This note concerns designed binders to the target adenylosuccinate lyase, possibly a single domain of it.

Target sequence: MDEELRSLTERVRQESGGSAACEHLLATDSPDELAEVLTAPGQPLWARELAAVRLGLAGDRRAFESLVLLLNHRDAQRCVSAAYALARLGDPRTARAAAALATNELRVAYALHPVRLLVELRAPESVPALITTLQRRLRPHDPYRRVALACVEGLGALGDARARPVLNEALAHPALAEAAVRALARIPRQR

Starting binder, 65 residues: MNEYRRIFRRFLPEDENLSAEELIEKLRRVYRKLLEEAGDDEEAREKLQTFFVIMEIEIEDKNRR

Backbone model:
Amino acid sequence: MDEELRSLTERVRQESGGSAACEHLLATDSPDELAEVLTAPGQPLWARELAAVRLGLAGDRRAFESLVLLLNHRDAQRCVSAAYALARLGDPRTARAAAALATNELRVAYALHPVRLLVELRAPESVPALITTLQRRLRPHDPYRRVALACVEGLGALGDARARPVLNEALAHPALAEAAVRALARIPRQR
Amino acid sequence: MNEYRRIFRRFLPEDENLSAEELIEKLRRVYRKLLEEAGDDEEAREKLQTFFVIMEIEIEDKNRR
């Protein structure tokens, strides 16, 4: 399904004001032209995002840095498009970057999309990073409920028994308890 | 991103003999200082976090050989 690419196309046309530069960038099949946009000074965000996502979907690892930057962006729409491309990039650095972003205590508000990407990737880094992130959220009055909830749901989807201890702890947290019950039900018993 | 690489490169001549662990620790100190200077400039903070993540990966990869 190319729904995410169609959505991105609609958004960049709006952001560019329907410019000729936007239509050119949408039409090009040149990976080198797209890569030039990522490094050229003065390029607007819509152009950098479009170039990075198209390169990422093509498996061109020159998009990696730009996609990680977009995954760490405050605008959720850019995070979604970046995660979509990173999941398809085929670069083994992707899960390591997402794990580092998810576990960064200085910017916890930005962990949501890295956590979701880790769940999609099902990489060796995914379960440990989600466990670490969730453990840190299990303190009184933690403000990052969406991140904690995403970790609970993601650990259930990943189905790894290593998550059972932190999910059992989450049962004591009213905002997470129902999701933790569902997540524990999805994890095979170790026997 | 190139701008932060140039900043970090200025410390690298002394780092030719440093282990990956020492380089990462130096990177962390530079990152924390730059993050404090950025304050609540969210664009700068996004770029700094991304830079730190990417450089740490590059340092680790160079020392796996």

All structures and binding outcomes given here are computed predictions; none has been measured.

## Variant 1

The first variant carries p.Met1Gln + p.Tyr31Ser + p.Glu42Ala + p.Glu43Lys. It is a much poorer predicted binder than the starting design, which stays the best design so far. On binder helix 2, Tyr31 hydrogen-bonds to target Asn104 and packs against Leu106; Ser31 does neither. On helix 3, Ala42 loses a salt bridge with target Arg107 and a hydrogen bond to Tyr110, while Lys43 sits against target Arg74. Lost contacts and like charges probably both contribute, but the four mutations cannot be separated.

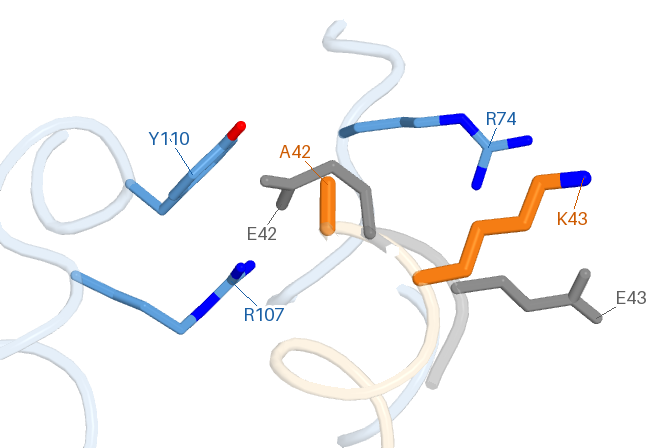
Close-up of p.Glu42Ala and p.Glu43Lys with target Arg74, Arg107 and Tyr110; the old side chains are gray, the new ones orange and the target residues blue. In every panel, a dashed line is a polar contact in that particular model; only those that persist from model to model count as bonds in the text.

## Variant 2

The single mutation p.Glu43Gln is predicted to weaken binding, so Glu43 is kept. This helix 3 residue only grazes target Arg74, and Gln43 has no lasting contact at all. Glutamine is similar in size but uncharged, so the likely loss is a mild attraction to the arginine. Binder Val53 also gives up its contact with target Leu101.

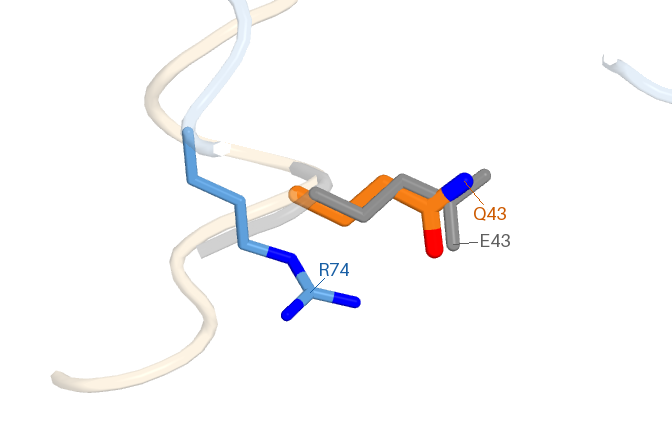
Close-up of p.Glu43Gln beside target Arg74.

## Variant 3

With p.Lys47Glu + p.Ile57His, both on helix 3, predicted binding is much weaker, and neither mutation is kept. The whole binder shifts on the target. Ile57 had packed against target Arg93, Arg96 and Ala97; His57 touches Ala100 instead. Glu47 gains contact with Leu69, and Glu43 forms a salt bridge with Arg48, but Glu46 loses its contacts with Asn72 and His73. A more polar residue at 57 probably suits this partly nonpolar site less well, though the share of each mutation is unknown.

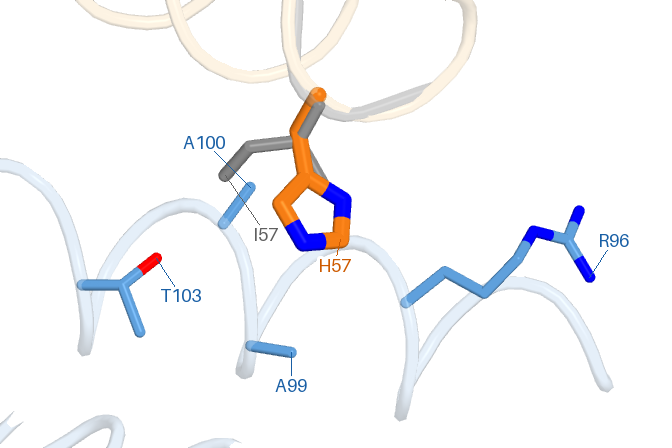
Close-up of p.Ile57His with target Arg96, Ala99, Ala100 and Thr103, the old binder laid onto the new pose.

## Variant 4

The mutation p.Glu46Asp, on helix 3, is predicted to be harmful and is not carried forward. Glu46 makes a backbone hydrogen bond to target Asn72, packs on His73, and uses its side chain for both a salt bridge with Arg74 and a hydrogen bond to that residue's backbone. Asp46 keeps only one charged contact, now with Arg107. The charge is unchanged, so the shorter side chain is the probable cause.

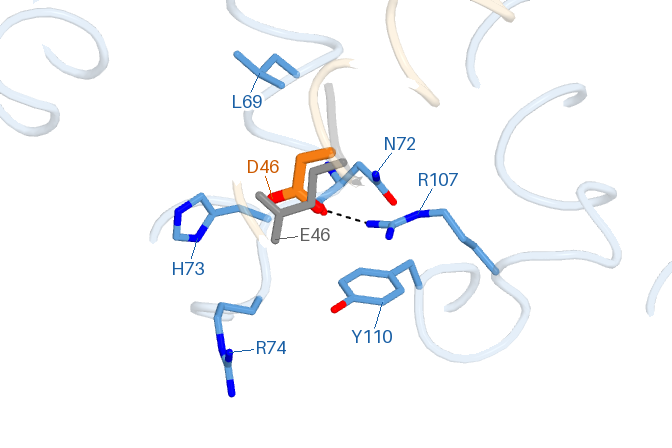
Close-up of p.Glu46Asp with target Leu69, Asn72, His73, Arg74, Arg107 and Tyr110.

## Variant 5

The mutation p.Arg45Leu is a better predicted binder and becomes the best design so far. On helix 3, Arg45 lies close to target Arg107, positive charge near positive charge. Leu45 makes only slight contact there, so relief from repulsion is a more plausible reason than new packing. The gain comes even though Tyr31 loses its contact with Leu106 and Val53 its contact with Leu101.

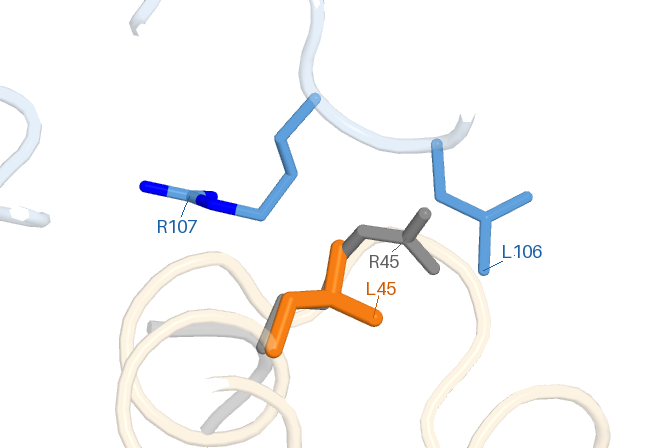
Close-up of p.Arg45Leu with target Leu106 and Arg107.

## Variant 6

Predicted binding is far weaker with p.Val53Gln, and Val53 stays. In the middle of helix 3, Val53 packs against target Ala97 and Ala100. With Gln53 the model no longer places the binder reliably, so no new contacts can be read. A polar side chain against these small nonpolar residues is a likely reason.

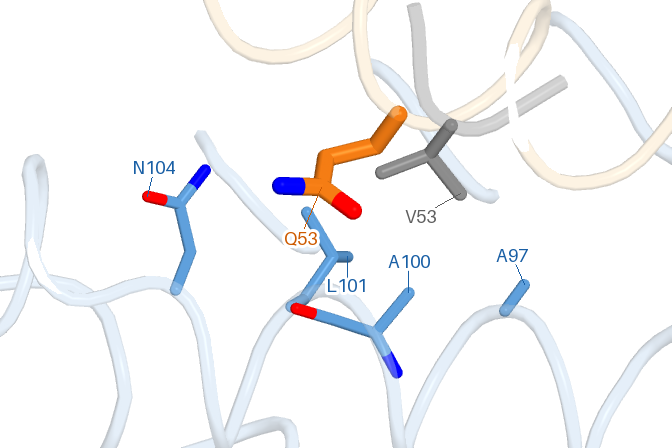
Close-up of p.Val53Gln with target Ala97, Ala100, Leu101 and Asn104.

## Variant 7

The pair p.Leu45Asp + p.Thr50Asp, on helix 3, is predicted to be strongly harmful, and the best design so far is unchanged. Leu45 barely reaches target Arg107, whereas Thr50 packs on Val68 and Leu69 and hydrogen-bonds to Asn72. The placement of the variant is too uncertain to interpret. A charge at 50, beside two nonpolar residues, may be the problem, but the mutations were not tested apart.

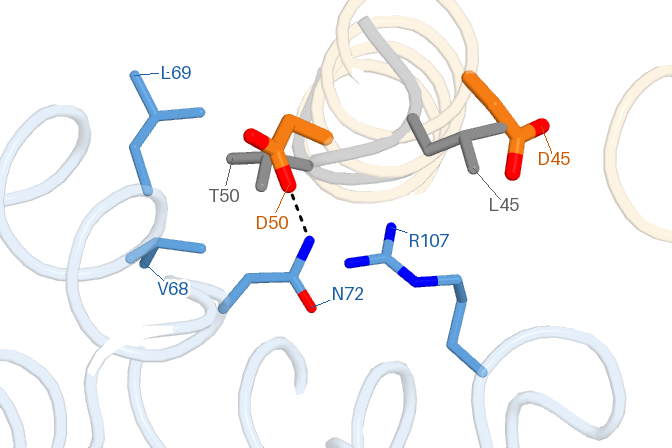
Close-up of p.Leu45Asp and p.Thr50Asp with target Val68, Leu69, Asn72 and Arg107.

## Variant 8

Combining p.Gln49Lys + p.Thr50Gln gives a much poorer predicted binder; both mutations are dropped. On helix 3, Gln49 hydrogen-bonds to target Asn72 and Arg107 and packs on Leu101, Asn104 and Arg107, next to the contacts of Thr50. Again the model settles on no dependable arrangement. Lys49 would bring positive charge towards Arg107, a plausible though unisolated cause.

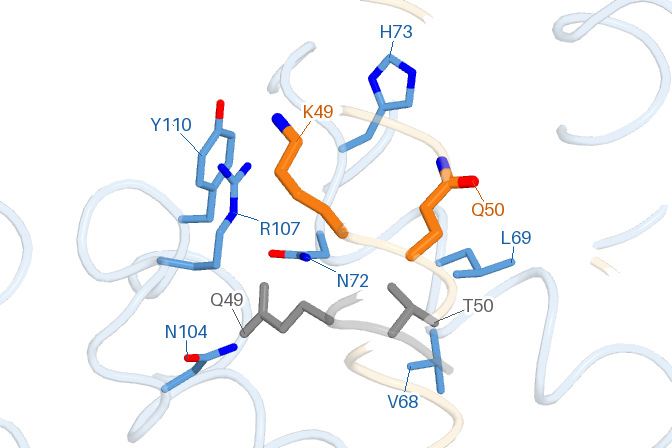
Close-up of p.Gln49Lys and p.Thr50Gln with target Val68, Leu69, Asn72, His73, Asn104, Arg107 and Tyr110.

## Variant 9

The pair p.Arg5Ser + p.Phe51Trp is predicted to be roughly neutral, and it is not adopted. On helix 1, Arg5 forms a salt bridge with target Glu65, which Ser5 cannot. On helix 3, Phe51 hardly meets Glu65, while the larger Trp51 packs on both Glu65 and Leu69. That added contact may offset the lost charge pair, along with weaker contacts from Glu42 and Glu46 elsewhere.

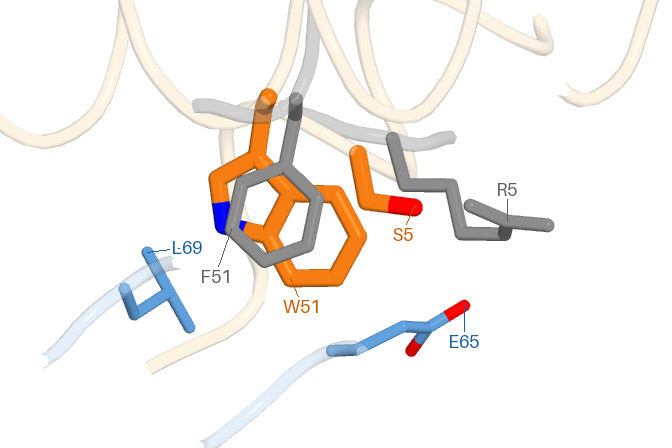
Close-up of p.Arg5Ser and p.Phe51Trp with target Glu65 and Leu69.

## Variant 10

With p.Ile57Ala + p.Asp61Gly, near the end of helix 3, predicted binding is weaker, and the best design so far stands. Ala57 still packs on target Arg93 and Ala97 and gains a backbone hydrogen bond to Arg96, but it offers less nonpolar surface. Gly61 loses a salt bridge with Arg96. These losses probably outweigh new contacts elsewhere, including one between Arg5's neighbor on the helix, Arg9, and target Glu65.

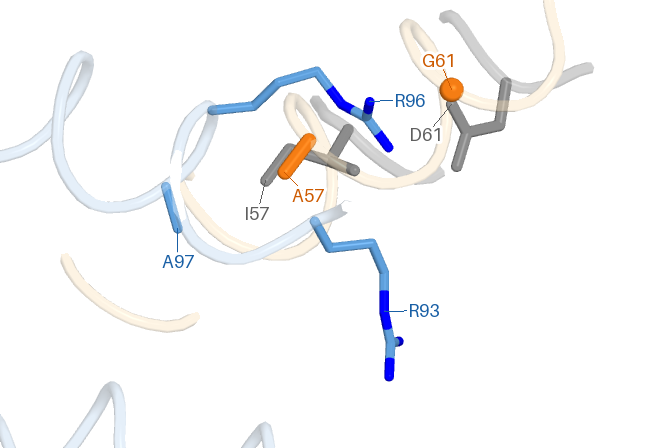
Close-up of p.Ile57Ala and p.Asp61Gly with target Arg93, Arg96 and Ala97.

## Variant 11

The double mutation p.Glu46Arg + p.Ile54Leu, on helix 3, is predicted to strengthen binding, and both changes are carried forward. Arg46 gives up the salt bridge with target Arg74 but packs on Leu69, Asn72, His73 and Arg107. Its side chain hydrogen-bonds to the backbone of Leu69, and its own backbone still bonds to Asn72. Leu54 extends the contact of Ile54 with Glu65 to Phe64 and Val68. The wider contact may explain the gain, but neither mutation can claim it alone.

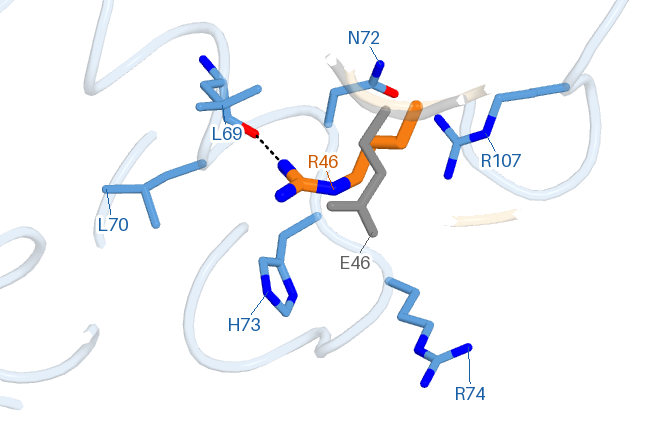
Close-up of p.Glu46Arg with target Leu69, Leu70, Asn72, His73, Arg74 and Arg107.

## Variant 12

The set p.Arg5Val + p.Glu42Ala + p.Gln49Phe + p.Leu54Phe is a far poorer predicted binder, and none of it is kept. The first two mutations remove partners for target Glu65 and Arg107. Phe49 cannot replace the side-chain hydrogen bonds of Gln49, and Phe54 puts a bulky ring where Leu54 packs on Phe64, Glu65 and Val68. With no trustworthy placement and four changes at once, the cause stays open.

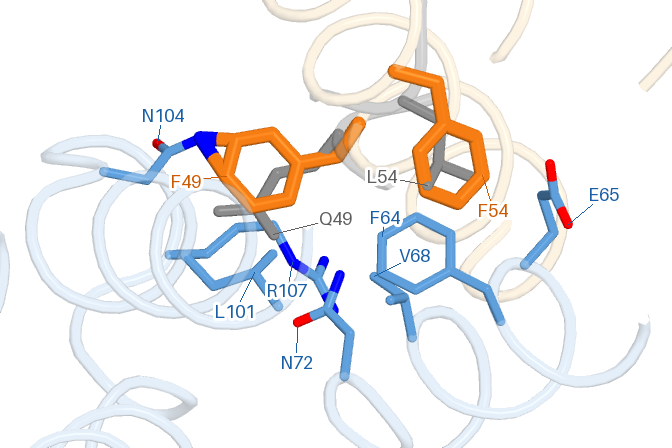
Close-up of p.Gln49Phe and p.Leu54Phe with target Phe64, Glu65, Val68, Asn72, Leu101, Asn104 and Arg107.

## Variant 13

Together, p.Leu35Met + p.Glu60Ala are predicted to be harmful, so Leu35 and Glu60 remain. On helix 2, Met35 keeps the contact with target Leu106 and adds Arg107. On helix 3, Ala60 loses the salt bridge of Glu60 with Arg96. That lost charge pair is a reasonable suspect, since Met1 and Tyr31 gain contacts, but the pair does not prove it.

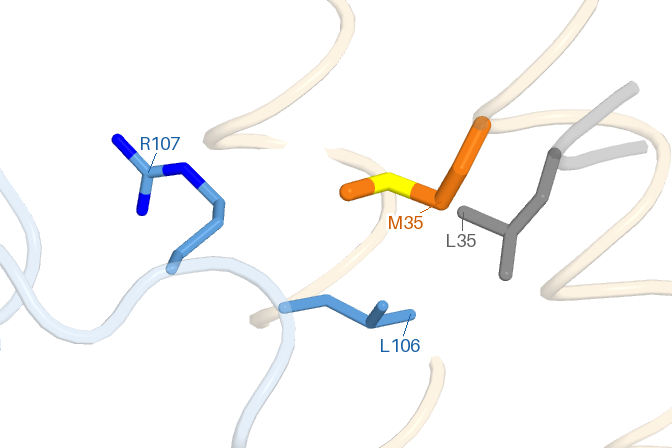
Close-up of p.Leu35Met with target Leu106 and Arg107.

## Variant 14

The set p.Leu23Gln + p.Leu45Gln + p.Arg46Gln + p.Gln49Ser is a better predicted binder and becomes the best design so far. Residue 23, on helix 2, touches nothing on the target before or after, and Gln45 still only skims Arg107. Gln46 keeps the hydrogen bonds of Arg46 and its packing on Leu69, Asn72 and His73, without a positive charge near Arg107, which may help. Ser49 loses packing but still hydrogen-bonds to Asn72 and Arg107. Tyr31 regains Asn104 and Leu106. No single mutation can be credited.

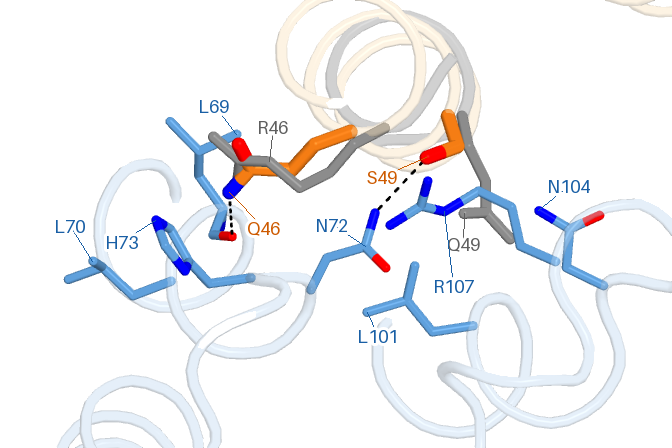
Close-up of p.Arg46Gln and p.Gln49Ser with target Leu69, Leu70, Asn72, His73, Leu101, Asn104 and Arg107.

## Variant 15

The mutation p.Val53Ala is predicted to be harmless, with no clear change in binding, and Val53 is retained. Ala53 keeps contact with target Leu101 but not with Ala97 or Ala100. Arg32 gains contact with Leu106, while Ser49 and Glu60 each lose a polar contact. Alanine is smaller but still nonpolar, which may be why the site accepts it.

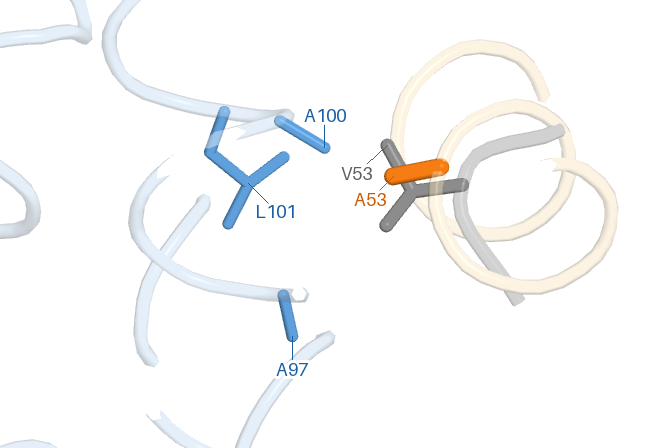
Close-up of p.Val53Ala with target Ala97, Ala100 and Leu101.

## Variant 16

With p.Gln46Ser + p.Ile57Glu, predicted binding is weaker, and neither change is adopted. Ser46 still hydrogen-bonds to target Asn72 but loses its packing and its reach to Leu69. Glu57 forms a salt bridge with Arg96, yet Glu60 and Asp61 lose theirs and contact with Ala97 disappears. The new acid thus seems to replace existing charge pairs rather than add to them.

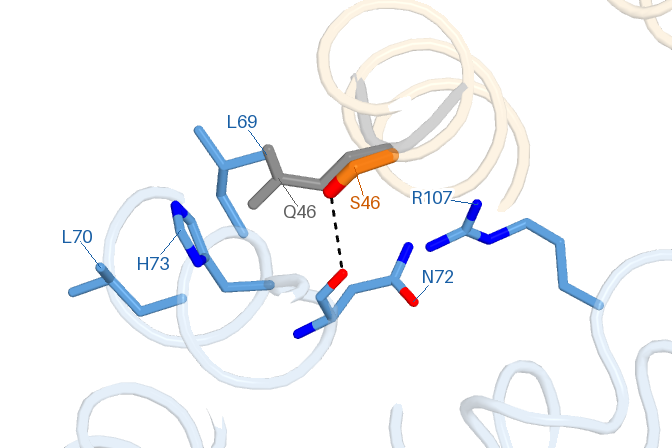
Close-up of p.Gln46Ser with target Leu69, Leu70, Asn72, His73 and Arg107.

## Variant 17

The pair p.Glu42Asp + p.Gln45Phe, on helix 3, is a poorer predicted binder and is set aside. Glu42 pairs with target Arg107 and hydrogen-bonds to Tyr110; the shorter Asp42 pairs with Arg74 instead and loses Tyr110. Phe45 packs on Arg107, where Gln45 barely reached. The loss at 42 may outweigh this packing, though the two effects are not separated.

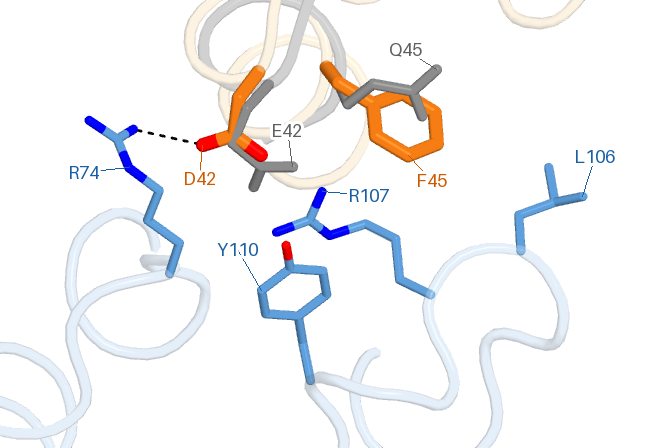
Close-up of p.Glu42Asp and p.Gln45Phe with target Arg74, Leu106, Arg107 and Tyr110.

## Variant 18

The set p.Asn2Met + p.Glu42Thr + p.Glu56Leu + p.Glu60Asp leaves predicted binding about level, and the best design so far is kept. Residue 2 has no target contact, and residue 56 only brushes Ala100. Thr42 loses Arg107 and Tyr110, but Gln45 gains a hydrogen bond to Arg107, which may compensate. Asp60 keeps the salt bridge with Arg96, in line with its unchanged charge.

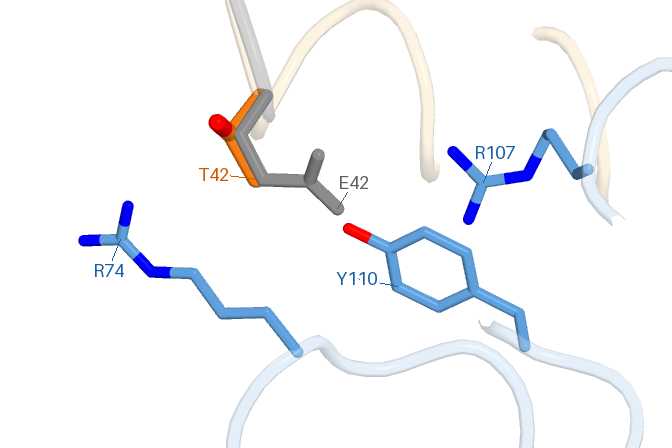
Close-up of p.Glu42Thr with target Arg74, Arg107 and Tyr110.

## The final design

The overall best is the design set by variant 14. It differs from the start by p.Leu23Gln + p.Arg45Gln + p.Glu46Gln + p.Gln49Ser + p.Ile54Leu and is a far better predicted binder, though whether it binds in reality is unknown.

Final binder sequence: MNEYRRIFRRFLPEDENLSAEEQIEKLRRVYRKLLEEAGDDEEAQQKLSTFFVLMEIEIEDKNRR

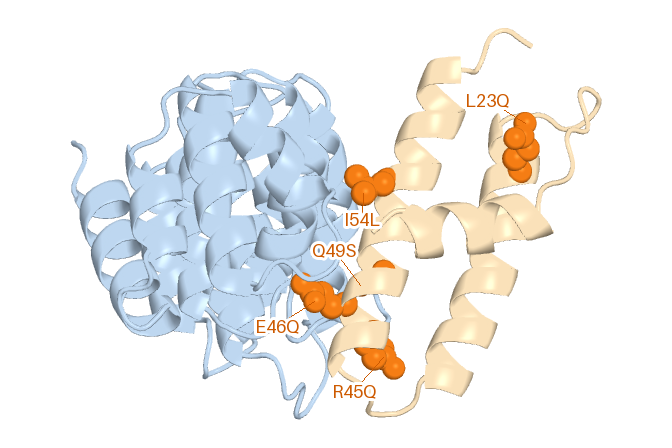
The whole final complex, with the target pale blue, the binder pale orange and the side chains that differ from the start shown as orange spheres.

## What this target wants from a binder

The predictions favor a binder whose helix 3 carries most of the interface. Its nonpolar core is clearest at 53, facing target Ala97, Ala100 and Leu101: valine or alanine serves, glutamine does not. Position 57 favors isoleucine; histidine, alanine and glutamate all appear in weaker variants, each with a second mutation. Leucine at 54 looks suitable beside Phe64 and Val68, and threonine at 50 is best left alone, again on combined evidence.

Near target Arg107, the predictions disfavor arginine at 45 and accept uncharged leucine or glutamine. Position 46 favors a side chain long enough to reach the Leu69 to His73 stretch; glutamine serves in the final design, while aspartate is worse. At 49, small, polar serine fits the best design.

Acids at 60 and 61 suit Arg96, and Glu43 suits the neighborhood of Arg74. Glu42 makes good contacts with Arg107 and Tyr110, but one variant without it holds level, so it seems useful rather than essential. The same caution applies to Arg5 and its salt bridge with Glu65. The main things to avoid are polar side chains in the nonpolar core and added positive charge near Arg74 and Arg107, with the reservation that Arg46 was once part of an improvement.